# Interface swaps in a minibinder against Methanocella threonine-phosphate decarboxylase

The starting design is an 83-residue helical minibinder that sits across a loop and neighbouring helices of its target, threonine-phosphate decarboxylase from Methanocella. All structures and effects on binding described here are computed predictions, not laboratory measurements.

Target sequence: MFIRKELLQLSPCAHGGRLHEIAERRGLKDGDLLDFSVNLNPYLPFDGRDAIAKACAGVDVYPDNRYGRFCGSAAKFCGARPGQIIPGNGSSEIIRLFAEVALTKGDIVAIPGPTFGEYEQQCRLFGAGVRHVKMSDIVKGEFWHLDGCRATFFCNPNNPDGRLMPAGFVLKLADYCRERGIALAVDEAFIDLADPGQSVARHVEGYDNLLVLRSLTKCFAIPGFRLGFGVACREAADALNVIRLTWNVDSVAAETGAYYMDHASSYLGLSREFIRREREWMAGEIAAIKGLTMVPSSVNFFLVDVSGAGKTSSEFAARMLERGIVVRDCSSFRMLGDSYVRLAVRTREENERLVKALKAAAGSL

Starting design: MRRKLRVDLSKFIPETREAFEKLLKKAKRNGVDLDDLLEVYDRIEAGEGEPIKELLKAYRVAAAKGITPQEFMMLWKLVEENA

Predicted starting complex, target first:
């Protein structure tokens, strides 16, 4: 067997966006279900198919492995320099690259949880031990819980709860890690749907231990493109661009992503404002539902505690599915338990359907 | 004289074109004038006012005439592509 024996025991990470699997198991068509388990921007001018069609003209030529246009667009988009950008086949590739370059067998990665599930799995591929620490302790500033680890992650805004910490806090964490030789990945996959002013991407040149992760799939609602980038100081970015796979991003994705980033200033501000208004409306509606408690959020998704309705998250998700609504059962998140579902913010019409289903699912019957 | 928006949908794929055609009919029916949005575009390009603030002002006018947030974002994209 050419696969290391310890890797044969791994299982897929749990994620939202299992619409096809759910529909198949229930004998339903995808169009019969409304999906609140994926956290995509609901307020975009269109789905981008015209930009994709234009980009297809170049499919018969290898992309420039330097990705100059993509990096230039990404740098402007996030407030960095082109030489600080690492193109990624999704931010998931950049997570793996971080683990690959920072970790060797016997190293410890500290993962503040509850948080995104892929960090643990990617680090285990490179032989690291995992120390699970409480996210609540880290956000209080108790950084000594990270002592002795080689690497750590900080998701900001955090998945699944939508908490956003200010840039100043994240930079204190980066300082602490730098003083102790700890590599820090800050995952900003949702920052553009919250407050991009709190991004630390513009600060990477001061922190040779810092890798910032950015995603284009949520803010531009293009999850099928697997497109993101890393941001690091010039020396680290130069090294990562040698280490990453040649042509790791297809030419269609690279050109489409650059187009979206070049035009983002015309509409992402509107997206954030409409999302904030809808999230506030949804909070008001949920507050009126006995047994449900919404956790405050700064992004286009939020947790709801369903335990007050006398149900586990899995039981509640099943009742929502009976009503054609897919929610994220959060029992798969370490340290979160079985009391929470995660809900996306969508359009008013869709959110009204959600609220109606929440009322029914929360009822004693 | 104020500029008039010349809308060319031929550059869009059929699905996008159909969606814009439906939206333009609704806008006309509801009294939403795209030349007003073109004027907002020209002011923003000239550096007059903060872009998002100007867009939100225009949205409030369109919303009073029955345009949803998503529809407004589509109308704005159409103005950008044809301005």
């Amino acid at each position: 067997m050419f696969i290391r024996k310890e890797l044969l025991q791994l299982s897929p990470c749990a994620h939202g966006g299992r619409l096809h699997e759910i529909a198949e198991r229930r004998g339903l068509k995808d169009g019969d279900l409304l999906d609140f388990s994926v956290n995509l921007n609901p307020y975009l001018p269109f789905d981008g198919r015209d930009a994709i069609a234009k980009a297809c003209a170049g499919v018969d030529v290898y992309p420039d492995n330097r990705y100059g246009r993509f990096c230039g667009s990404a740098a402007k988009f996030c407030g960095a320099r082109p030489g600080q950008i690492i193109p990624g086949n999704g931010s998931s590739e950049i997570i793996r690259l971080f683990a690959e370059v920072a970790l060797t067998k016997g190293d410890i990665v500290a993962i503040p949880g509850p948080t995104f599930g892929e960090y643990e799995q990617q680090c285990r591929l490179f032989g690291a031990g995992v120390r699970h620490v409480k996210m609540s302790d880290i956000v209080k500033g108790e950084f000594w819980h990270l002592d002795g680890c080689r690497a750590t992650f900080f998701c900001n805004p955090n998945n699944p709860d939508g908490r956003l910490m200010p840039a100043g806090f994240v930079l204190k964490l980066a300082d602490y890690c730098r003083e102790r030789g700890i590599a820090l990945a800050v995952d900003e996959a949702f920052i553009d749907l919250a407050d991009p002013g709190q991004s630390v991407a513009r600060h990477v040149e001061g922190y040779d231990n810092l890798l910032v992760l950015r995603s284009l799939t949520k803010c531009f609602a293009i999850p099928g493109f697997r497109l993101g980038f890393g941001v690091a100081c010039r020396e680290a970015a130069d090294a990562l661009n040698v280490i990453r796979l040649t042509w790791n991003v297809d030419s269609v994705a690279a050109e489409t992503g650059a187009y979206y980033m070049d035009h983002a200033s015309s509409y992402l501000g509107l997206s954030r404002e409409f999302i904030r208004r809808e999230r506030e409306w949804m909070a008001g509606e949920i507050a009126a539902i006995k047994g449900l408690t919404m956790v405050p959020s700064s992004v286009n998704f939020f947790l709801v505690d369903v335990s007050g309705a006398g149900k586990t998250s899995s039981e509640f998700a099943a009742r929502m599915l009976e009503r054609g609504i897919v929610v994220r059962d959060c029992s798969s998140f370490r340290m979160l338990g079985d009391s929470y579902v995660r809900l996306a913010v969508r359009t008013r019409e869709e959110n009204e359907r959600l609220v109606k289903a929440l009322k029914a699912a929360a009822g004693s019957l | 004289m104020r500029r008039k928006l010349r809308v060319d949908l031929s550059k869009f794929i059929p699905e996008t074109r159909e969606a814009f055609e439906k939206l333009l009919k609704k806008a006309k029916r509801n009294g939403v004038d795209l030349d007003d949005l073109l004027e907002v575009y020209d002011r923003i390009e000239a550096g007059e006012g903060e872009p998002i603030k100007e867009l939100l002002k225009a949205y409030r006018v369109a919303a009073a005439k029955g345009i949803t947030p998503q529809e407004f974002m589509m109308l704005w994209k159409l103005v950008e592509e044809n301005a």

Binder helices 3 and 4 form most of the interface. Ile52, Leu55, Leu56, Tyr59 and Phe72 lie along the target helix bearing Gly269, Leu270 and Phe274, while binder Pro69, Met73, Met74 and Lys77 meet the target loop from Tyr43 to Phe46. At a smaller site, binder Phe12, Ile13 and Thr16 gather around target Asp50. Each design is made from, and compared with, the best one so far, called the reference. All swaps are in the binder.

1. Predicted binding by the Ile13Arg, Pro69Phe and Trp76Asn design trails that of the reference by a wide margin. In the reference, loop residue Ile13 rests against target Arg49 and Asp50; on helix 4, Pro69 fits against target Tyr43 and Phe274, and Trp76 grazes target Ser266. The design cannot be placed reliably, so its new contacts are unknown. A phenyl ring may be too bulky for the proline's niche, but the swaps cannot be judged separately.

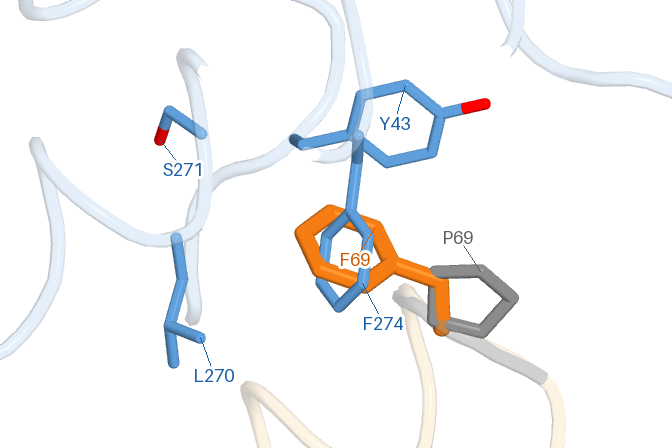
Pro69Phe is overlaid on the reference pose near target Tyr43, Leu270 and Phe274, with the old side chain gray, the new one orange and target residues blue. Each close-up shows one of several predicted models, with close polar atoms joined by dashes; the discussion ignores those that don't recur across predictions.

2. The model suggests that Phe12Tyr, Leu56Ala and Glu80Met leave affinity far lower than before. In the reference, Phe12 leans on target Asp50, Leu56 covers target Leu270 and Glu273, and Glu80 on helix 4 hydrogen-bonds to target Ser266. No dependable pose emerges, but alanine would cover less of the target helix, and methionine is a poor substitute in a hydrogen bond.

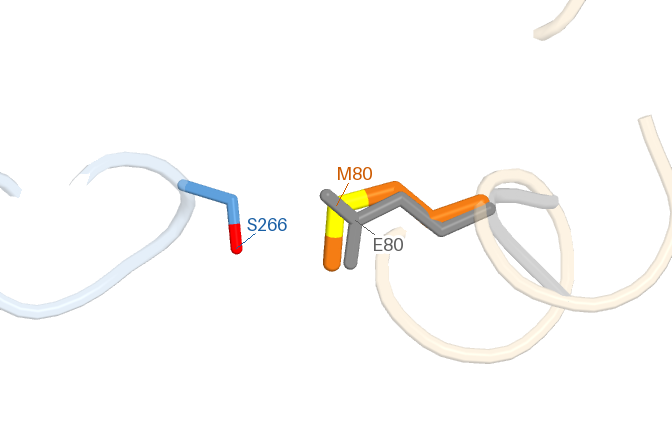
Glu80Met is overlaid on the reference pose beside target Ser266.

3. Against the reference, the Leu55Ala and Phe72Val design loses heavily on predicted affinity. The original side chains converge on target Leu270 from helices 3 and 4. The new binding mode is unresolved, but shrinking both plausibly leaves a gap around that hydrophobic side chain.

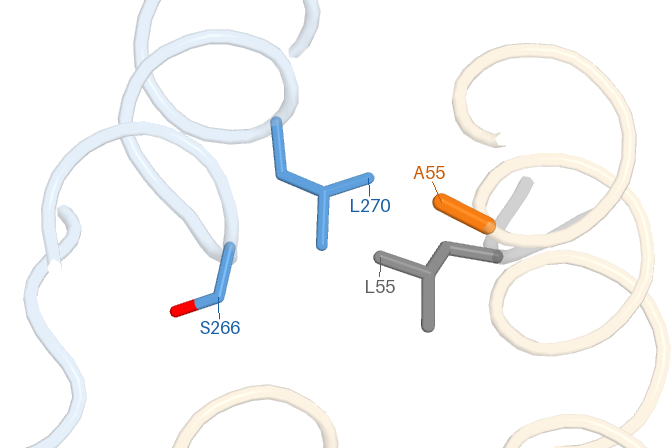
Leu55Ala is overlaid on the reference pose near target Ser266 and Leu270.

4. With Met74Phe and Glu81Val, the binder is predicted to be much looser than the reference. Both positions are on helix 4, where Met74 touches target Pro45 and Glu81 hydrogen-bonds to target Tyr259. Valine cannot make that bond, and a rigid ring may fit less readily than flexible methionine, although there is no trustworthy pose to confirm either idea.

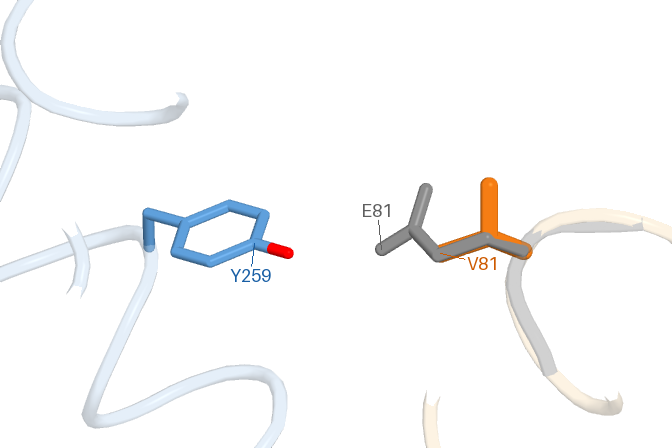
Glu81Val is overlaid on the reference pose beside target Tyr259.

5. In the prediction, Lys11Arg with Thr16Tyr appears to compromise binding severely. Loop residue Lys11 originally only brushes target Asp50, whereas Thr16 on helix 1 hydrogen-bonds to it. The design's placement is uncertain. Tyrosine keeps a hydroxyl but carries it much farther from the backbone, which may not suit so close a partner.

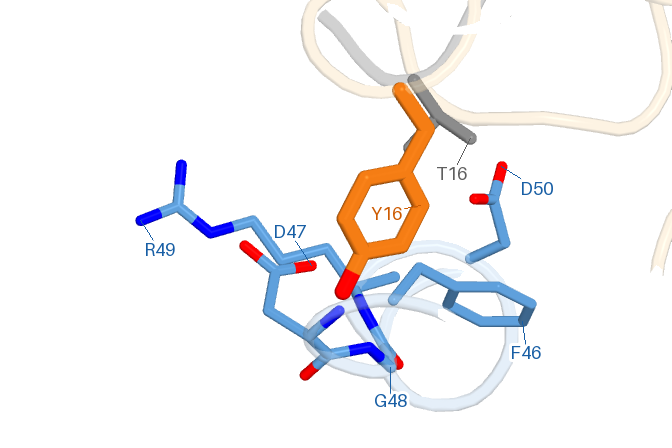
Thr16Tyr is overlaid on the reference pose alongside target Phe46 through Asp50.

6. Computed binding by the Met73Asn, Glu80His and Glu81Leu design falls far short of the reference. Met73 is central in the reference, bridging target loop residues Tyr43, Leu44 and Pro45 and target helix residues Tyr267, Leu270 and Phe274. No convincing complex results. Short, polar asparagine probably suits this hydrophobic pocket poorly, though the glutamates' hydrogen bonds to target Ser266 and Tyr259 are also at stake.

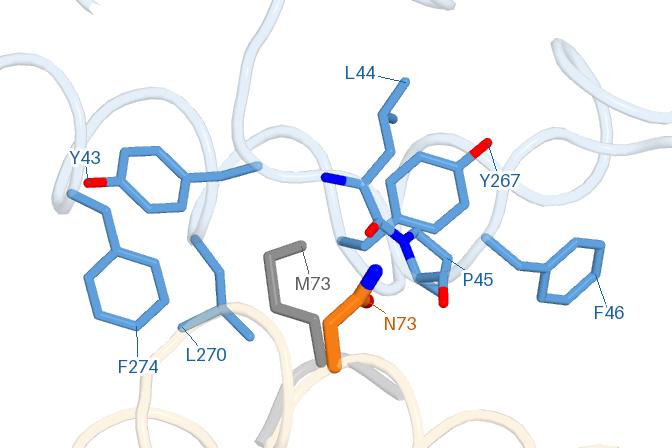
Met73Asn is overlaid on the reference pose among target Tyr43, Pro45, Tyr267, Leu270 and Phe274.

7. The model suggests that Thr16Asn and Val40Leu leave affinity higher than before. Asn16 keeps threonine's contact and hydrogen bond with target Asp50 and adds a hydrogen bond to target Asp47. Its amide seems well suited to reaching both residues. Position 40, on helix 2, has no consistent target contact before or after, but an indirect contribution cannot be excluded. Both swaps are carried forward in the new reference.

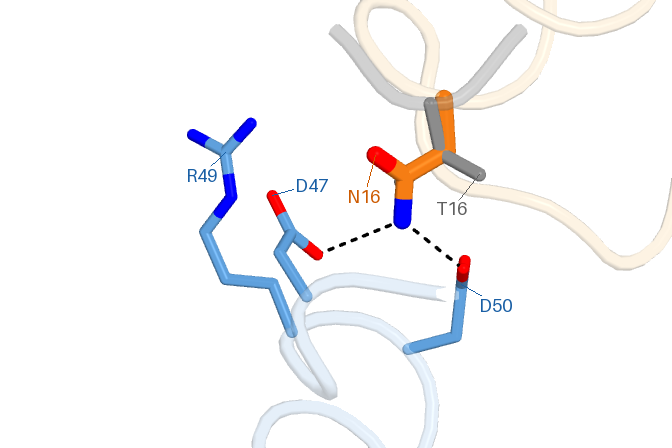
Thr16Asn is shown with target Asp47, Arg49 and Asp50.

8. Against the new reference, the Glu15Asp, Ile52Ala and Leu56Val design loses substantially on predicted affinity. On helix 1, Asp15 turns a glancing contact with target Arg49 into a salt bridge, and elsewhere binder Lys77 gains contact with target Tyr267. On helix 3, however, Ala52 scarcely reaches target Gly269, and Val56 retains target Glu273 but gives up Leu270 and Phe274. The lost hydrophobic packing apparently outweighs the gains.

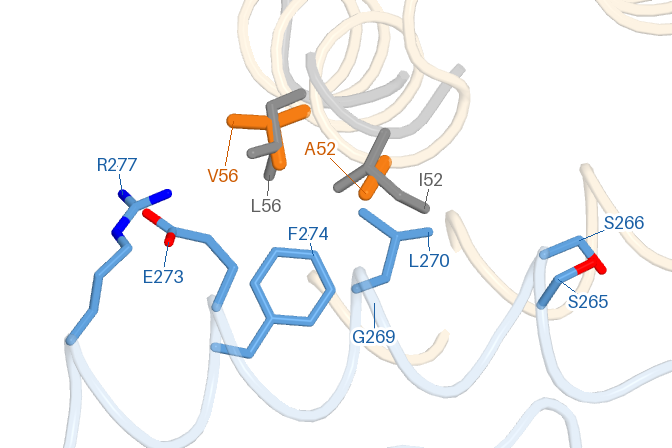
Leu56Val and Ile52Ala are shown with target Gly269, Leu270, Glu273 and Phe274.

9. With Phe12Tyr, Leu55Met and Arg60Tyr, the binder is expected to be far looser than the reference. Beforehand, Phe12 contacts target Asp50, Leu55 contacts target Leu270, and Arg60 on helix 3 lies close to the similarly charged target Arg277. Removing that repulsion might seem helpful, and the other swaps are conservative. The old contacts do not explain the loss, and the new ones cannot be assigned.

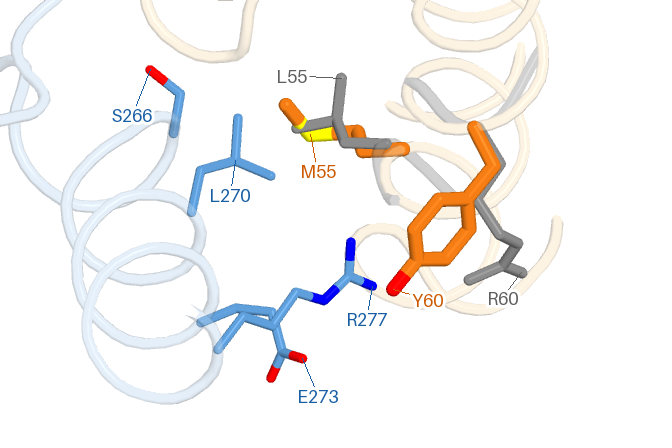
Leu55Met and Arg60Tyr are overlaid on the reference pose near target Leu270, Glu273 and Arg277.

10. As modelled, Glu15Ala with Met73Phe appears to weaken binding sharply. In the reference, Glu15 only skims target Arg49, while Met73 nestles among target Tyr43, Pro45, Tyr267, Leu270 and Phe274. The new pose is unreliable. Since designs with asparagine and phenylalanine both fare poorly, this pocket may need methionine's slender shape as well as its hydrophobicity, though neither swap is tested alone.

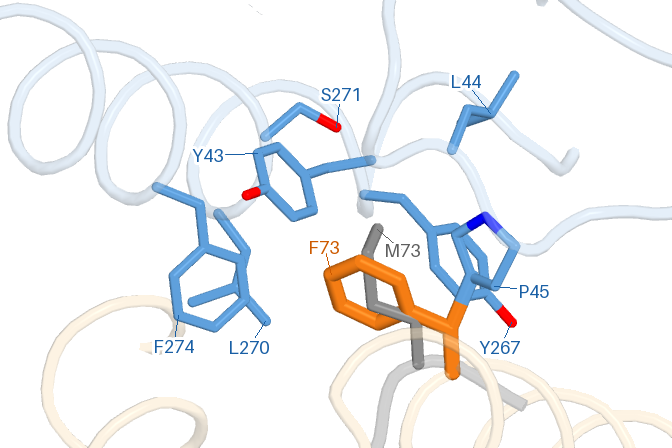
Met73Phe is shown among target Tyr43, Pro45, Tyr267, Leu270 and Phe274.

11. Predicted binding by the Phe12Pro and Glu15Asp design lags far behind that of the reference. The original residues sit by target Asp50 and Arg49, respectively. Without a credible pose, the salt bridge of design 8 cannot be confirmed. Proline may distort the loop that presents the backbone of binder residue 13 to target Asp50, but Asp15, common to both designs, could also be responsible.

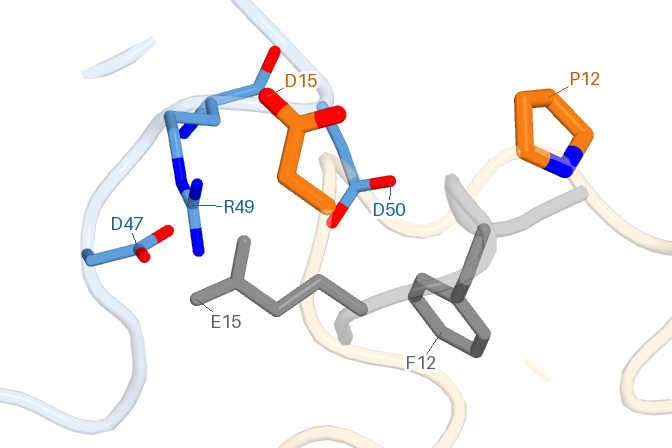
Glu15Asp and Phe12Pro are overlaid on the reference pose near target Asp47, Arg49 and Asp50.

12. The model suggests that Ile13Gly, Lys77Phe and Glu80Lys leave affinity higher than before. On helix 4, Phe77 keeps lysine's contacts with target Pro45 and Phe46 and adds Tyr267. Where Glu80 only grazes target Ser266 in the reference, Lys80 hydrogen-bonds to it and lies against target Tyr267. Gly13 gives up isoleucine's packing but keeps the backbone hydrogen bond to target Asp50. Nearby, binder Phe12 loses its contact with that aspartate, and binder Asn16 gains a bond to the backbone of target Asp47. Fuller coverage of the aromatic patch plausibly helps, although no swap is isolated. All three are carried forward.

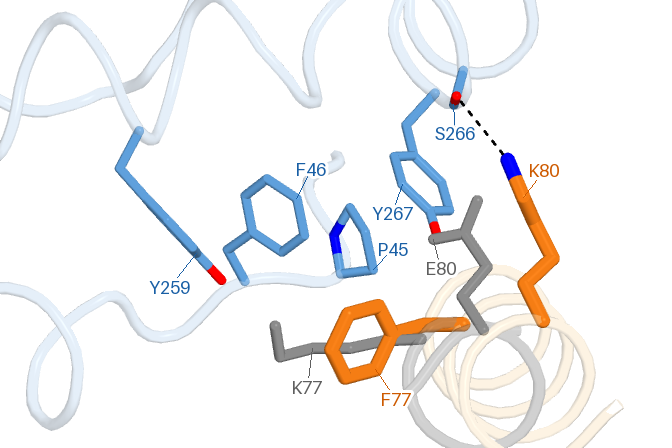
Lys77Phe and Glu80Lys are shown with target Pro45, Phe46, Ser266 and Tyr267.

13. Against this reference, the Tyr59Leu and Phe72Leu design loses greatly on computed affinity. Tyr59 on helix 3 originally meets target Phe274, and Phe72 on helix 4 meets target Leu270. The model finds no clear placement for the design. Leucine is hydrophobic too, so the reach or flat shape of one or both rings may matter.

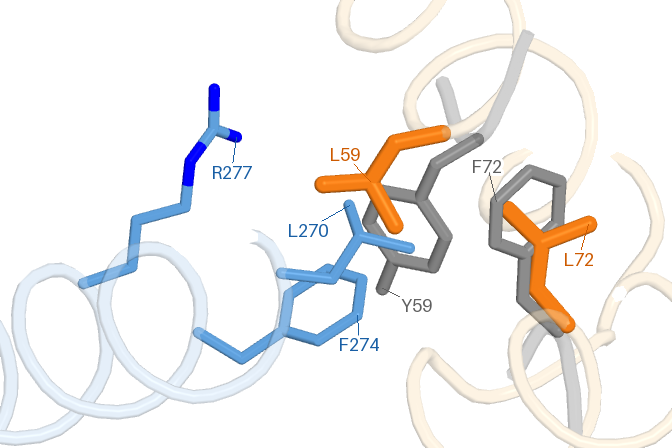
Phe72Leu and Tyr59Leu are overlaid on the reference pose near target Leu270, Phe274 and Arg277.

Design 12 is the best overall, combining Ile13Gly, Thr16Asn, Val40Leu, Lys77Phe and Glu80Lys. It is predicted to bind far better than the starting design, and its interface is modelled with confidence.

Final design: MRRKLRVDLSKFGPENREAFEKLLKKAKRNGVDLDDLLELYDRIEAGEGEPIKELLKAYRVAAAKGITPQEFMMLWFLVKENA

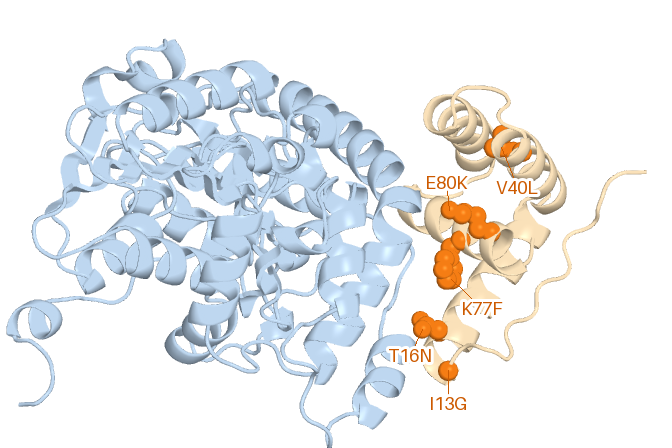
The final complex is shown with the target pale blue, the binder pale orange and side chains that differ from the start as orange spheres.

For this target, the predictions favor full hydrophobic coverage of the site between loop and helix. In the binder, that means flexible Met73 at the center, compact Pro69 beside it, large aliphatic residues at 52, 55 and 56, and aromatic rings at 59, 72 and 77. At the edges they favor hydrogen bonding: Lys80 to target Ser266, a small amide at 16 to target Asp47 and Asp50, and the backbone at 13 to target Asp50. Because swaps come in groups, these preferences are inferences. The predictions argue against trimming side chains that face target Leu270 and Phe274, putting bulky rings at binder positions 16, 69 or 73, or making the central anchor polar.